Our target was the EIIA component of the ascorbate-specific PTS system from Selenomonas. Its binding site combined a helical face, where nonpolar side chains lay beside acidic ones, with neighbouring loops and a little strand surface.

The target sequence: MLEDFVGEDDILLGESCKDWEEAVMRGAQPLLQRGIIEPAYVEAIKANHRAMPYMVIAPGIMLAHARPECGAHGVGLTLMTLREPVEFGSAHNDPVRLVITLATPDETKHLKMLEALTDFLMVPECLDNFLAARSVGEAMAILKGDEGK

We started from this three-helix, 86-residue minibinder: MSEEFRKFVSSLFKALLKVVVEFFFNGAVEPDEEKIERKVKEIADIMLKKAGPTEEVIKIYEEAIEDAKKFLEKLKKRAKEEAAAQ

Computed backbone of the complex, before any changes:
Amino acid sequence: MLEDFVGEDDILLGESCKDWEEAVMRGAQPLLQRGIIEPAYVEAIKANHRAMPYMVIAPGIMLAHARPECGAHGVGLTLMTLREPVEFGSAHNDPVRLVITLATPDETKHLKMLEALTDFLMVPECLDNFLAARSVGEAMAILKGDEGK
Amino acid sequence: MSEEFRKFVSSLFKALLKVVVEFFFNGAVEPDEEKIERKVKEIADIMLKKAGPTEEVIKIYEEAIEDAKKFLEKLKKRAKEEAAAQ
């Protein structure tokens, strides 16, 4: 489950960012603050996006990541929603409303994390559902698959 | 599946396999391409199982694996160009 990788401090709701560079930095802050990644890792994400903008993976969704040698020392995943959509320069998937930041130096956990991301993203209208969360607790319930009855 | 959801699933498969390629490529001067291909297939098989192995999803899976191979070649080319510029 995605909740195995995401704590309440890794969820940022309704952030206002002026451009994609600010969005990348802001989405990475929980991992930076905990030393899971170095500032160089964030710079590598931005450099990769400038060079080959493949990280806007679906309409409204960016999966921010870089090579672990660039400064990923631990396992971390954040989810940040943007109050105002931000243009990342994607031909087909802009504007972005959800930035997911991924870090792991661990091959085994890398695969488990991608499996969990697949589960989350394969839910029809996953972006709309997540954007409707009004609190971190509500967002966590969505990640747990607990919609309440 | 709706055509819009099918396109979303196709984009997702391609995107996640590129994440796998980049992770195992890891900027290597001499990347272990056989390992990269094995890991790409490993994740692709997981995604196929989760989406359900219908004929349509199997086509998406096959196209995404081919797209990941093309992406690996782009990373290798970029790495060679960066090395030549030094």

The structures and binding effects you'll meet were all computed rather than measured, so they may be mistaken.

## Variant 1: F71H

F71H was a predicted loss for binding. In the starting design, our running best, this phenylalanine reached from binder helix 3 to the target's M52 and Y54. Histidine still touched both, but its smaller, more polar ring probably suited those greasy side chains less well. Elsewhere, binder E22 lost its hydrogen bond to target N48. Phenylalanine stayed.

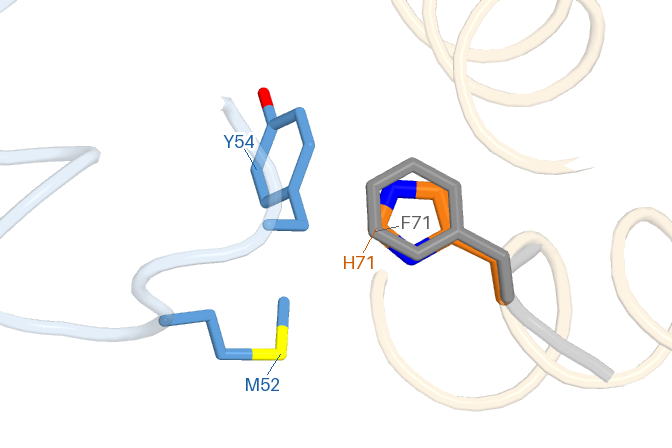
F71H beside target M52 and Y54, with the old side chain gray, the new one orange and target residues blue. The close-ups each come from a single predicted structure, whose polar contacts are dashed; the text goes by what most predictions agree on, which may be fewer bonds.

## Variant 2: E22L/K39Q

For E22L/K39Q, the predicted binding outlook was neutral. On binder helix 1, E22 had hydrogen-bonded to target N48, Y54 and H65, whereas leucine rested against target A66 and R67. On helix 2, K39 had formed a salt bridge with target E107, while glutamine only grazed target L111. New packing may have offset the lost polar contacts, but we can't separate the two substitutions. Neither was kept.

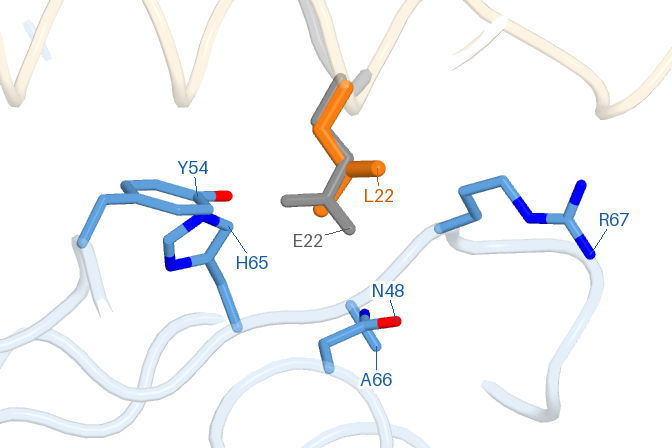
E22L among target N48, Y54, H65, A66 and R67.

## Variant 3: F71A

Computed against the running best, F71A came out strongly negative for binding. Alanine lost the contacts with target M52 and Y54 that even histidine had maintained. Taken together, the two variants suggested that this patch favored a large, nonpolar ring, and F71 remained.

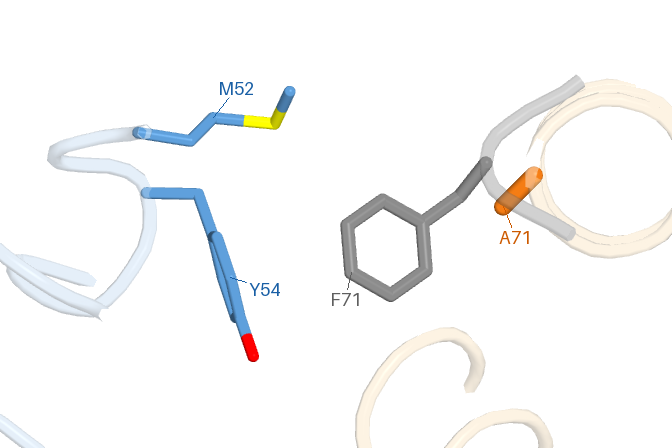
F71A beside target M52 and Y54.

## Variant 4: I43M

With I43M, the modelled complex was likely tighter than with the running best. Isoleucine on binder helix 2 had touched target L114, and methionine reached target L111 as well. Its longer, flexible side chain plausibly fitted the two leucines better than a branched one could. Binder A51 also picked up target M122, and binder R78 met target M52. This became the running best.

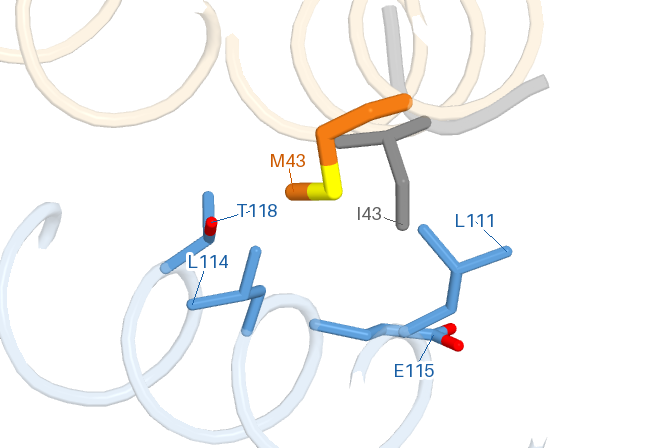
I43M facing target L111, L114, E115 and T118.

## Variant 5: V19T

Following V19T, predicted binding was essentially unaltered. Valine on binder helix 1 lay against target H65 and L114, and so did threonine. The two have nearly the same shape, which may be why a hydroxyl was tolerated in place of a methyl. Valine was retained.

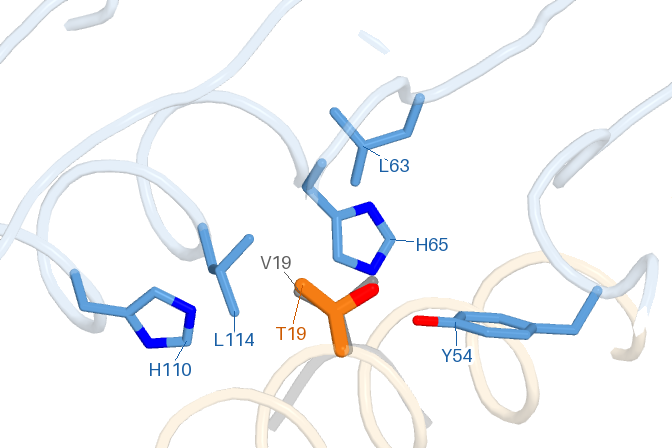
V19T among target Y54, L63, H65, H110 and L114.

## Variant 6: K7Y/E22F

K7Y/E22F was a predicted gain for binding. Both positions sat on binder helix 1. K7 had made no lasting contact, whereas tyrosine leaned on target P59 and hydrogen-bonded to target N93. At position 22, phenylalanine traded glutamate's hydrogen bonds for broad packing across target N48, Y54, H65, A66 and R67.

Notice that binder S11 also gained hydrogen bonds, to target N93 and the backbone of target I57. Either ring could have contributed, and both were carried into the new running best.

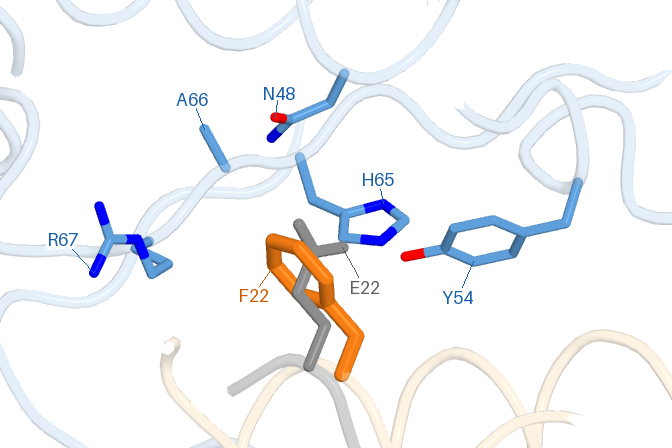
E22F among target N48, Y54, H65, A66 and R67.

## Variant 7: S11R/F22H

The computed binding outlook for S11R/F22H was strongly negative. The binder could no longer be placed reliably on the target, so we have no new contacts to read. Arginine may have overcrowded the spot where serine bonded to target I57 and N93, or histidine may have replaced phenylalanine's packing poorly. The pair was dropped.

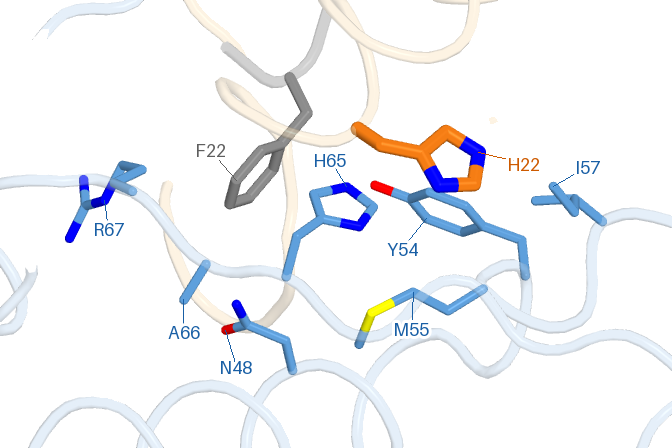
F22H with target N48, Y54, M55, I57, H65, A66 and R67.

## Variant 8: Y7T

Set against the running best, Y7T was computed to be negative for binding. Threonine lost tyrosine's hold on target P59 and N93, and binder S11 lost its hydrogen bonds too. This variant tested position 7 alone, and it suggested that the tyrosine both gripped those loops and steadied a neighbour one helical turn away. Y7 stayed.

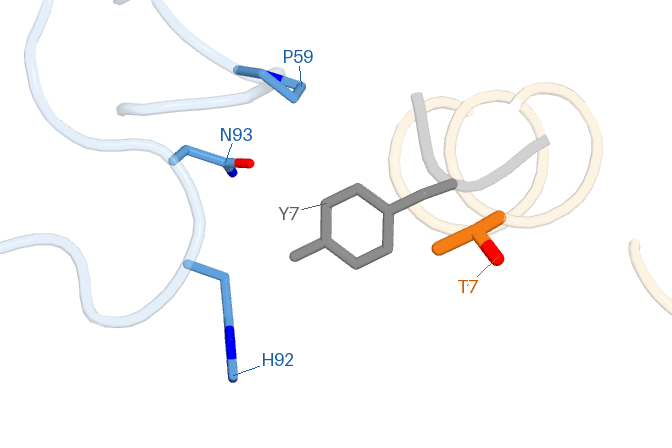
Y7T near target P59, H92 and N93.

## Variant 9: S11T

The modelled complex bearing S11T was likely looser than that of the running best. Threonine still had a hydroxyl, yet it merely brushed target I57, A58 and N93, without serine's hydrogen bonds. Its extra methyl probably kept that hydroxyl from lining up in a tight space. Serine was kept.

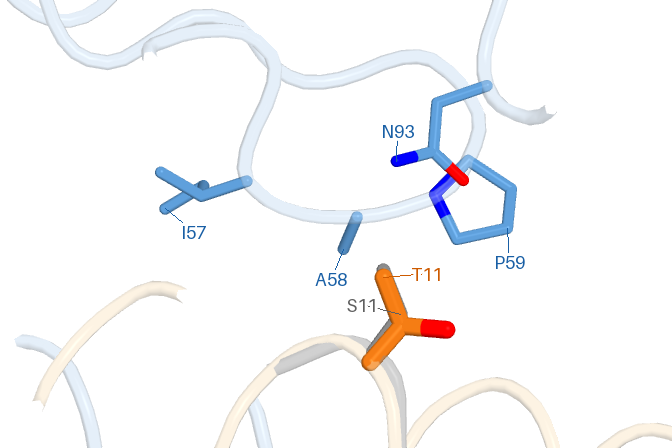
S11T beside target I57, A58, P59 and N93.

## Variant 10: N26P

After N26P, expected binding was about the same. This asparagine, in the loop after binder helix 1, had only skimmed target R67, P68 and E69, and proline made no persistent contact. There was apparently little here to lose, and the running best stood.

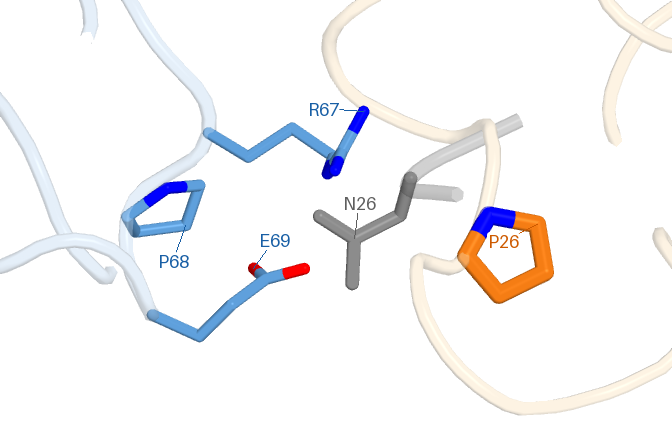
N26P near target R67, P68 and E69.

## Variant 11: K18R

K18R was a loss for predicted binding. From binder helix 1, both side chains lay against target Y54, and both carried a positive charge, so the local contact didn't explain the result. Binder Y7 and S11 did lose their hydrogen bonds to target N93, perhaps because the bulkier arginine shifted the helix. Lysine remained.

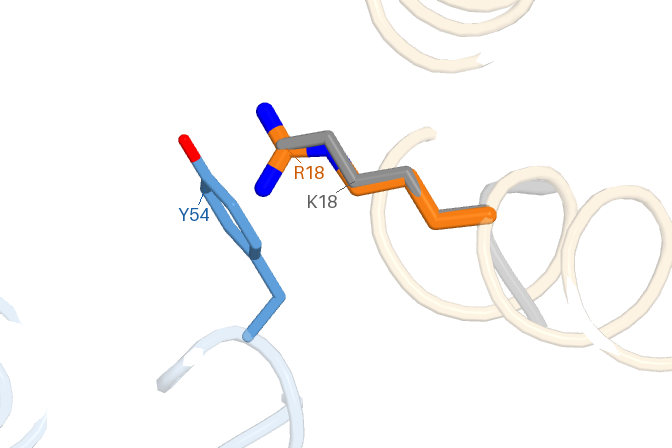
K18R beside target Y54.

## Variant 12: F8Q

For F8Q, the modelled binding outlook was negative. This phenylalanine on binder helix 1 had nestled among target A58, P59, I61 and L121, all nonpolar. Glutamine hydrogen-bonded to the backbone of target L121 instead, and next door, binder Y7 let go of target P59 and N93. The new bond seemed poor compensation for the ring's packing, and F8 stayed.

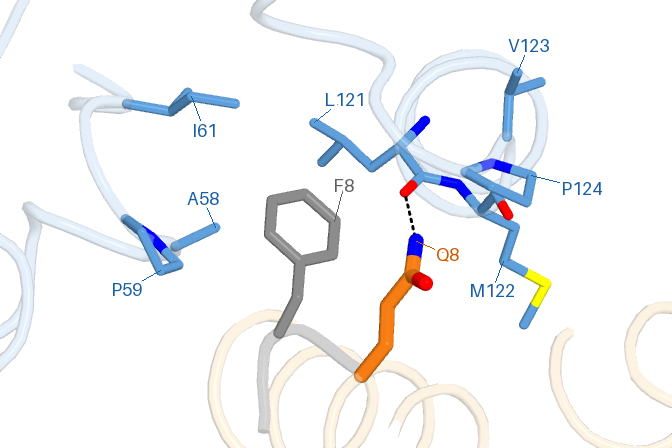
F8Q among target A58, P59, I61, L121 and M122.

## Variant 13: S11K/F13V

Computed against the running best, S11K/F13V was strongly negative for binding. Lysine gave up serine's hydrogen bonds and scarcely reached target I57 and H92. Valine, also on binder helix 1, lost phenylalanine's contact with target M122, and binder Y7 came away from its partners. The result fitted a need for a small residue at position 11, though the missing ring could share the blame. Neither substitution went forward.

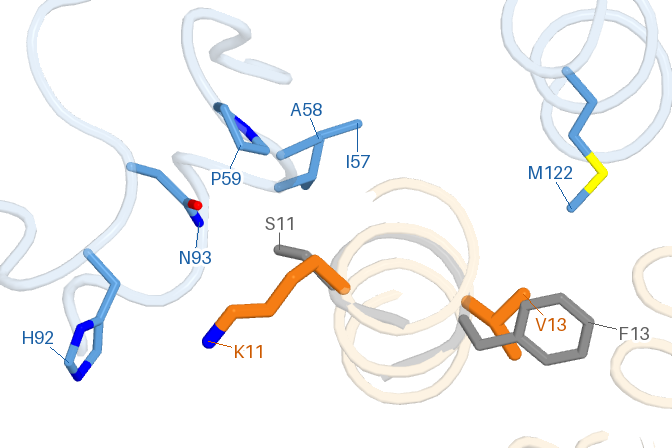
S11K/F13V with target I57, A58, P59, H92, N93 and M122.

## Variant 14: A15I

With A15I, the complex was predicted to be far looser than with the running best. Alanine's methyl, midway along binder helix 1, had sat against target I57. With isoleucine, no dependable bound arrangement emerged. We can only infer that the larger, branched side chain had no room where the helix ran close to the target. Alanine was retained.

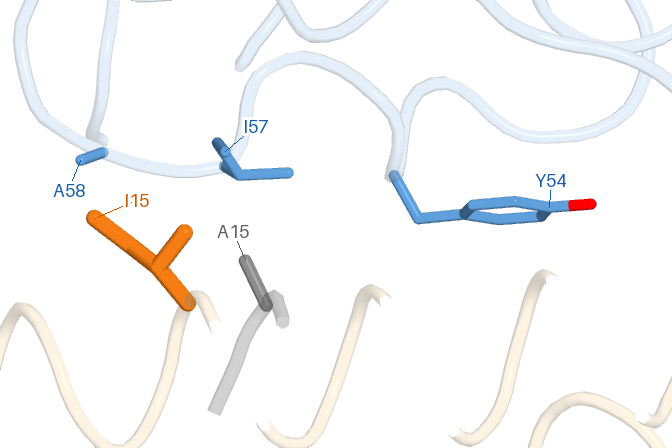
A15I beside target Y54, I57 and A58.

## Variant 15: F5R

Following F5R, predicted binding was enhanced. Near the start of binder helix 1, phenylalanine had rested on target M122 and P124. Arginine kept the proline contact and hydrogen-bonded to the backbone of target M122. At this edge of the site, a long side chain with a polar tip could plausibly pack and bond while staying partly in water. F5R joined the running best.

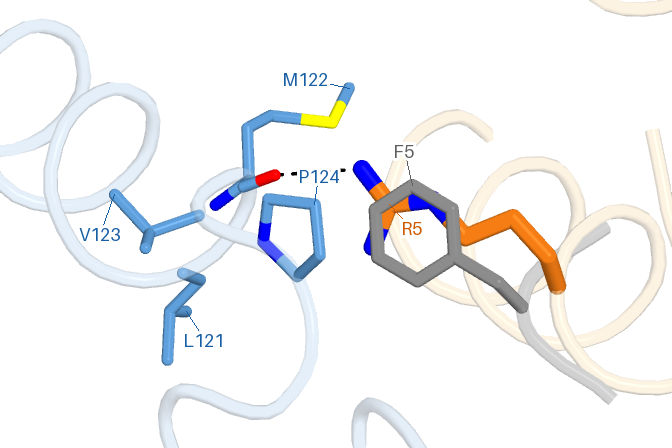
F5R near target L121, M122, V123 and P124.

## Variant 16: K50Y

The predicted binding outlook for K50Y was negative. Lysine on binder helix 2 had lain along target E115, T118 and D119, forming salt bridges with the two acids. Tyrosine touched the same residues but had no charge to offer, so the lost bridges were the likely cost. K50 stayed.

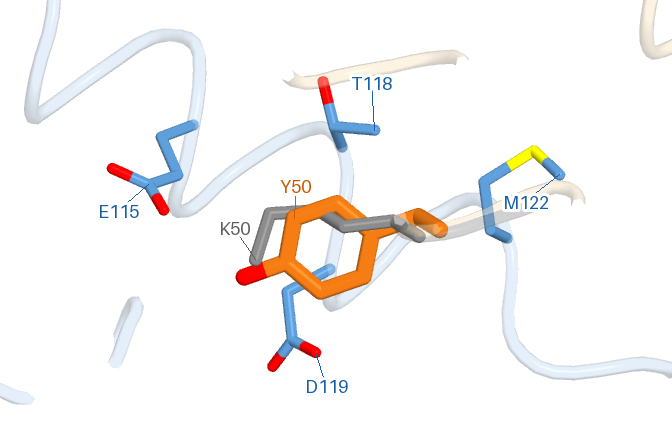
K50Y facing target E115, T118, D119 and M122.

## Variant 17: N26D

Compared with the running best, N26D was computed to be flat for binding. Aspartate made only glancing contact with target R67 and E69, much as asparagine had. As with proline, this binder loop position seemed to matter little, and the substitution was not kept.

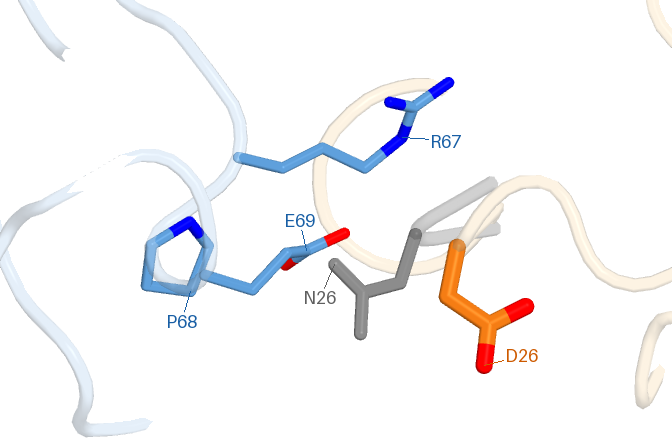
N26D near target R67, P68 and E69.

## The overall best and the target's preferences

The best design was variant 15, carrying F5R/K7Y/E22F/I43M. It ranked far above the start in predicted binding, and its interface was modelled with confidence.

Its sequence: MSEERRYFVSSLFKALLKVVVFFFFNGAVEPDEEKIERKVKEMADIMLKKAGPTEEVIKIYEEAIEDAKKFLEKLKKRAKEEAAAQ

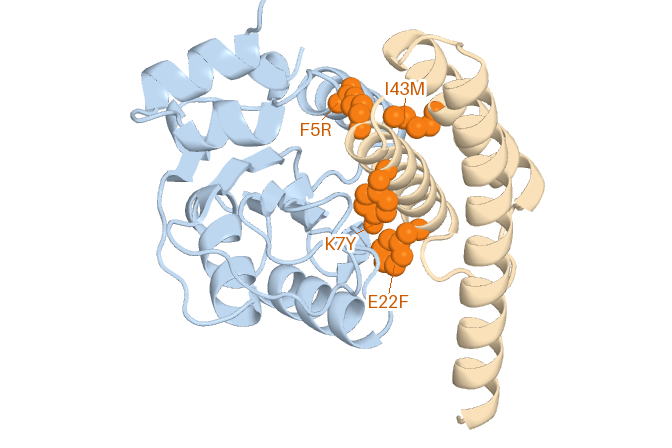
The whole final complex, with the target pale blue, the binder pale orange and the F5R/K7Y/E22F/I43M side chains as orange spheres.

So what did this target want from a binder? Along helix 1, which carried most of the interface, the predictions favored arginine at position 5 for the backbone of target M122, tyrosine at 7 for target P59 and N93, and phenylalanine at 8 for the nonpolar patch around target A58. They preferred lysine to arginine at 18. Phenylalanine at 22 packed broadly, although it was never tested alone.

On helix 2, they favored methionine at 43 against target L111 and L114, and a positive lysine at 50 beside target E115 and D119. On helix 3, they favored phenylalanine at 71 over target M52 and Y54. Binder positions 19 and 26 tolerated what was tried.

The changes to avoid, by these predictions, were removing the rings at 7, 8 or 71, making 71 more polar, losing the charge at 50, and adding bulk at 11 or 15, where a small hydrogen-bonding serine and an alanine fared best.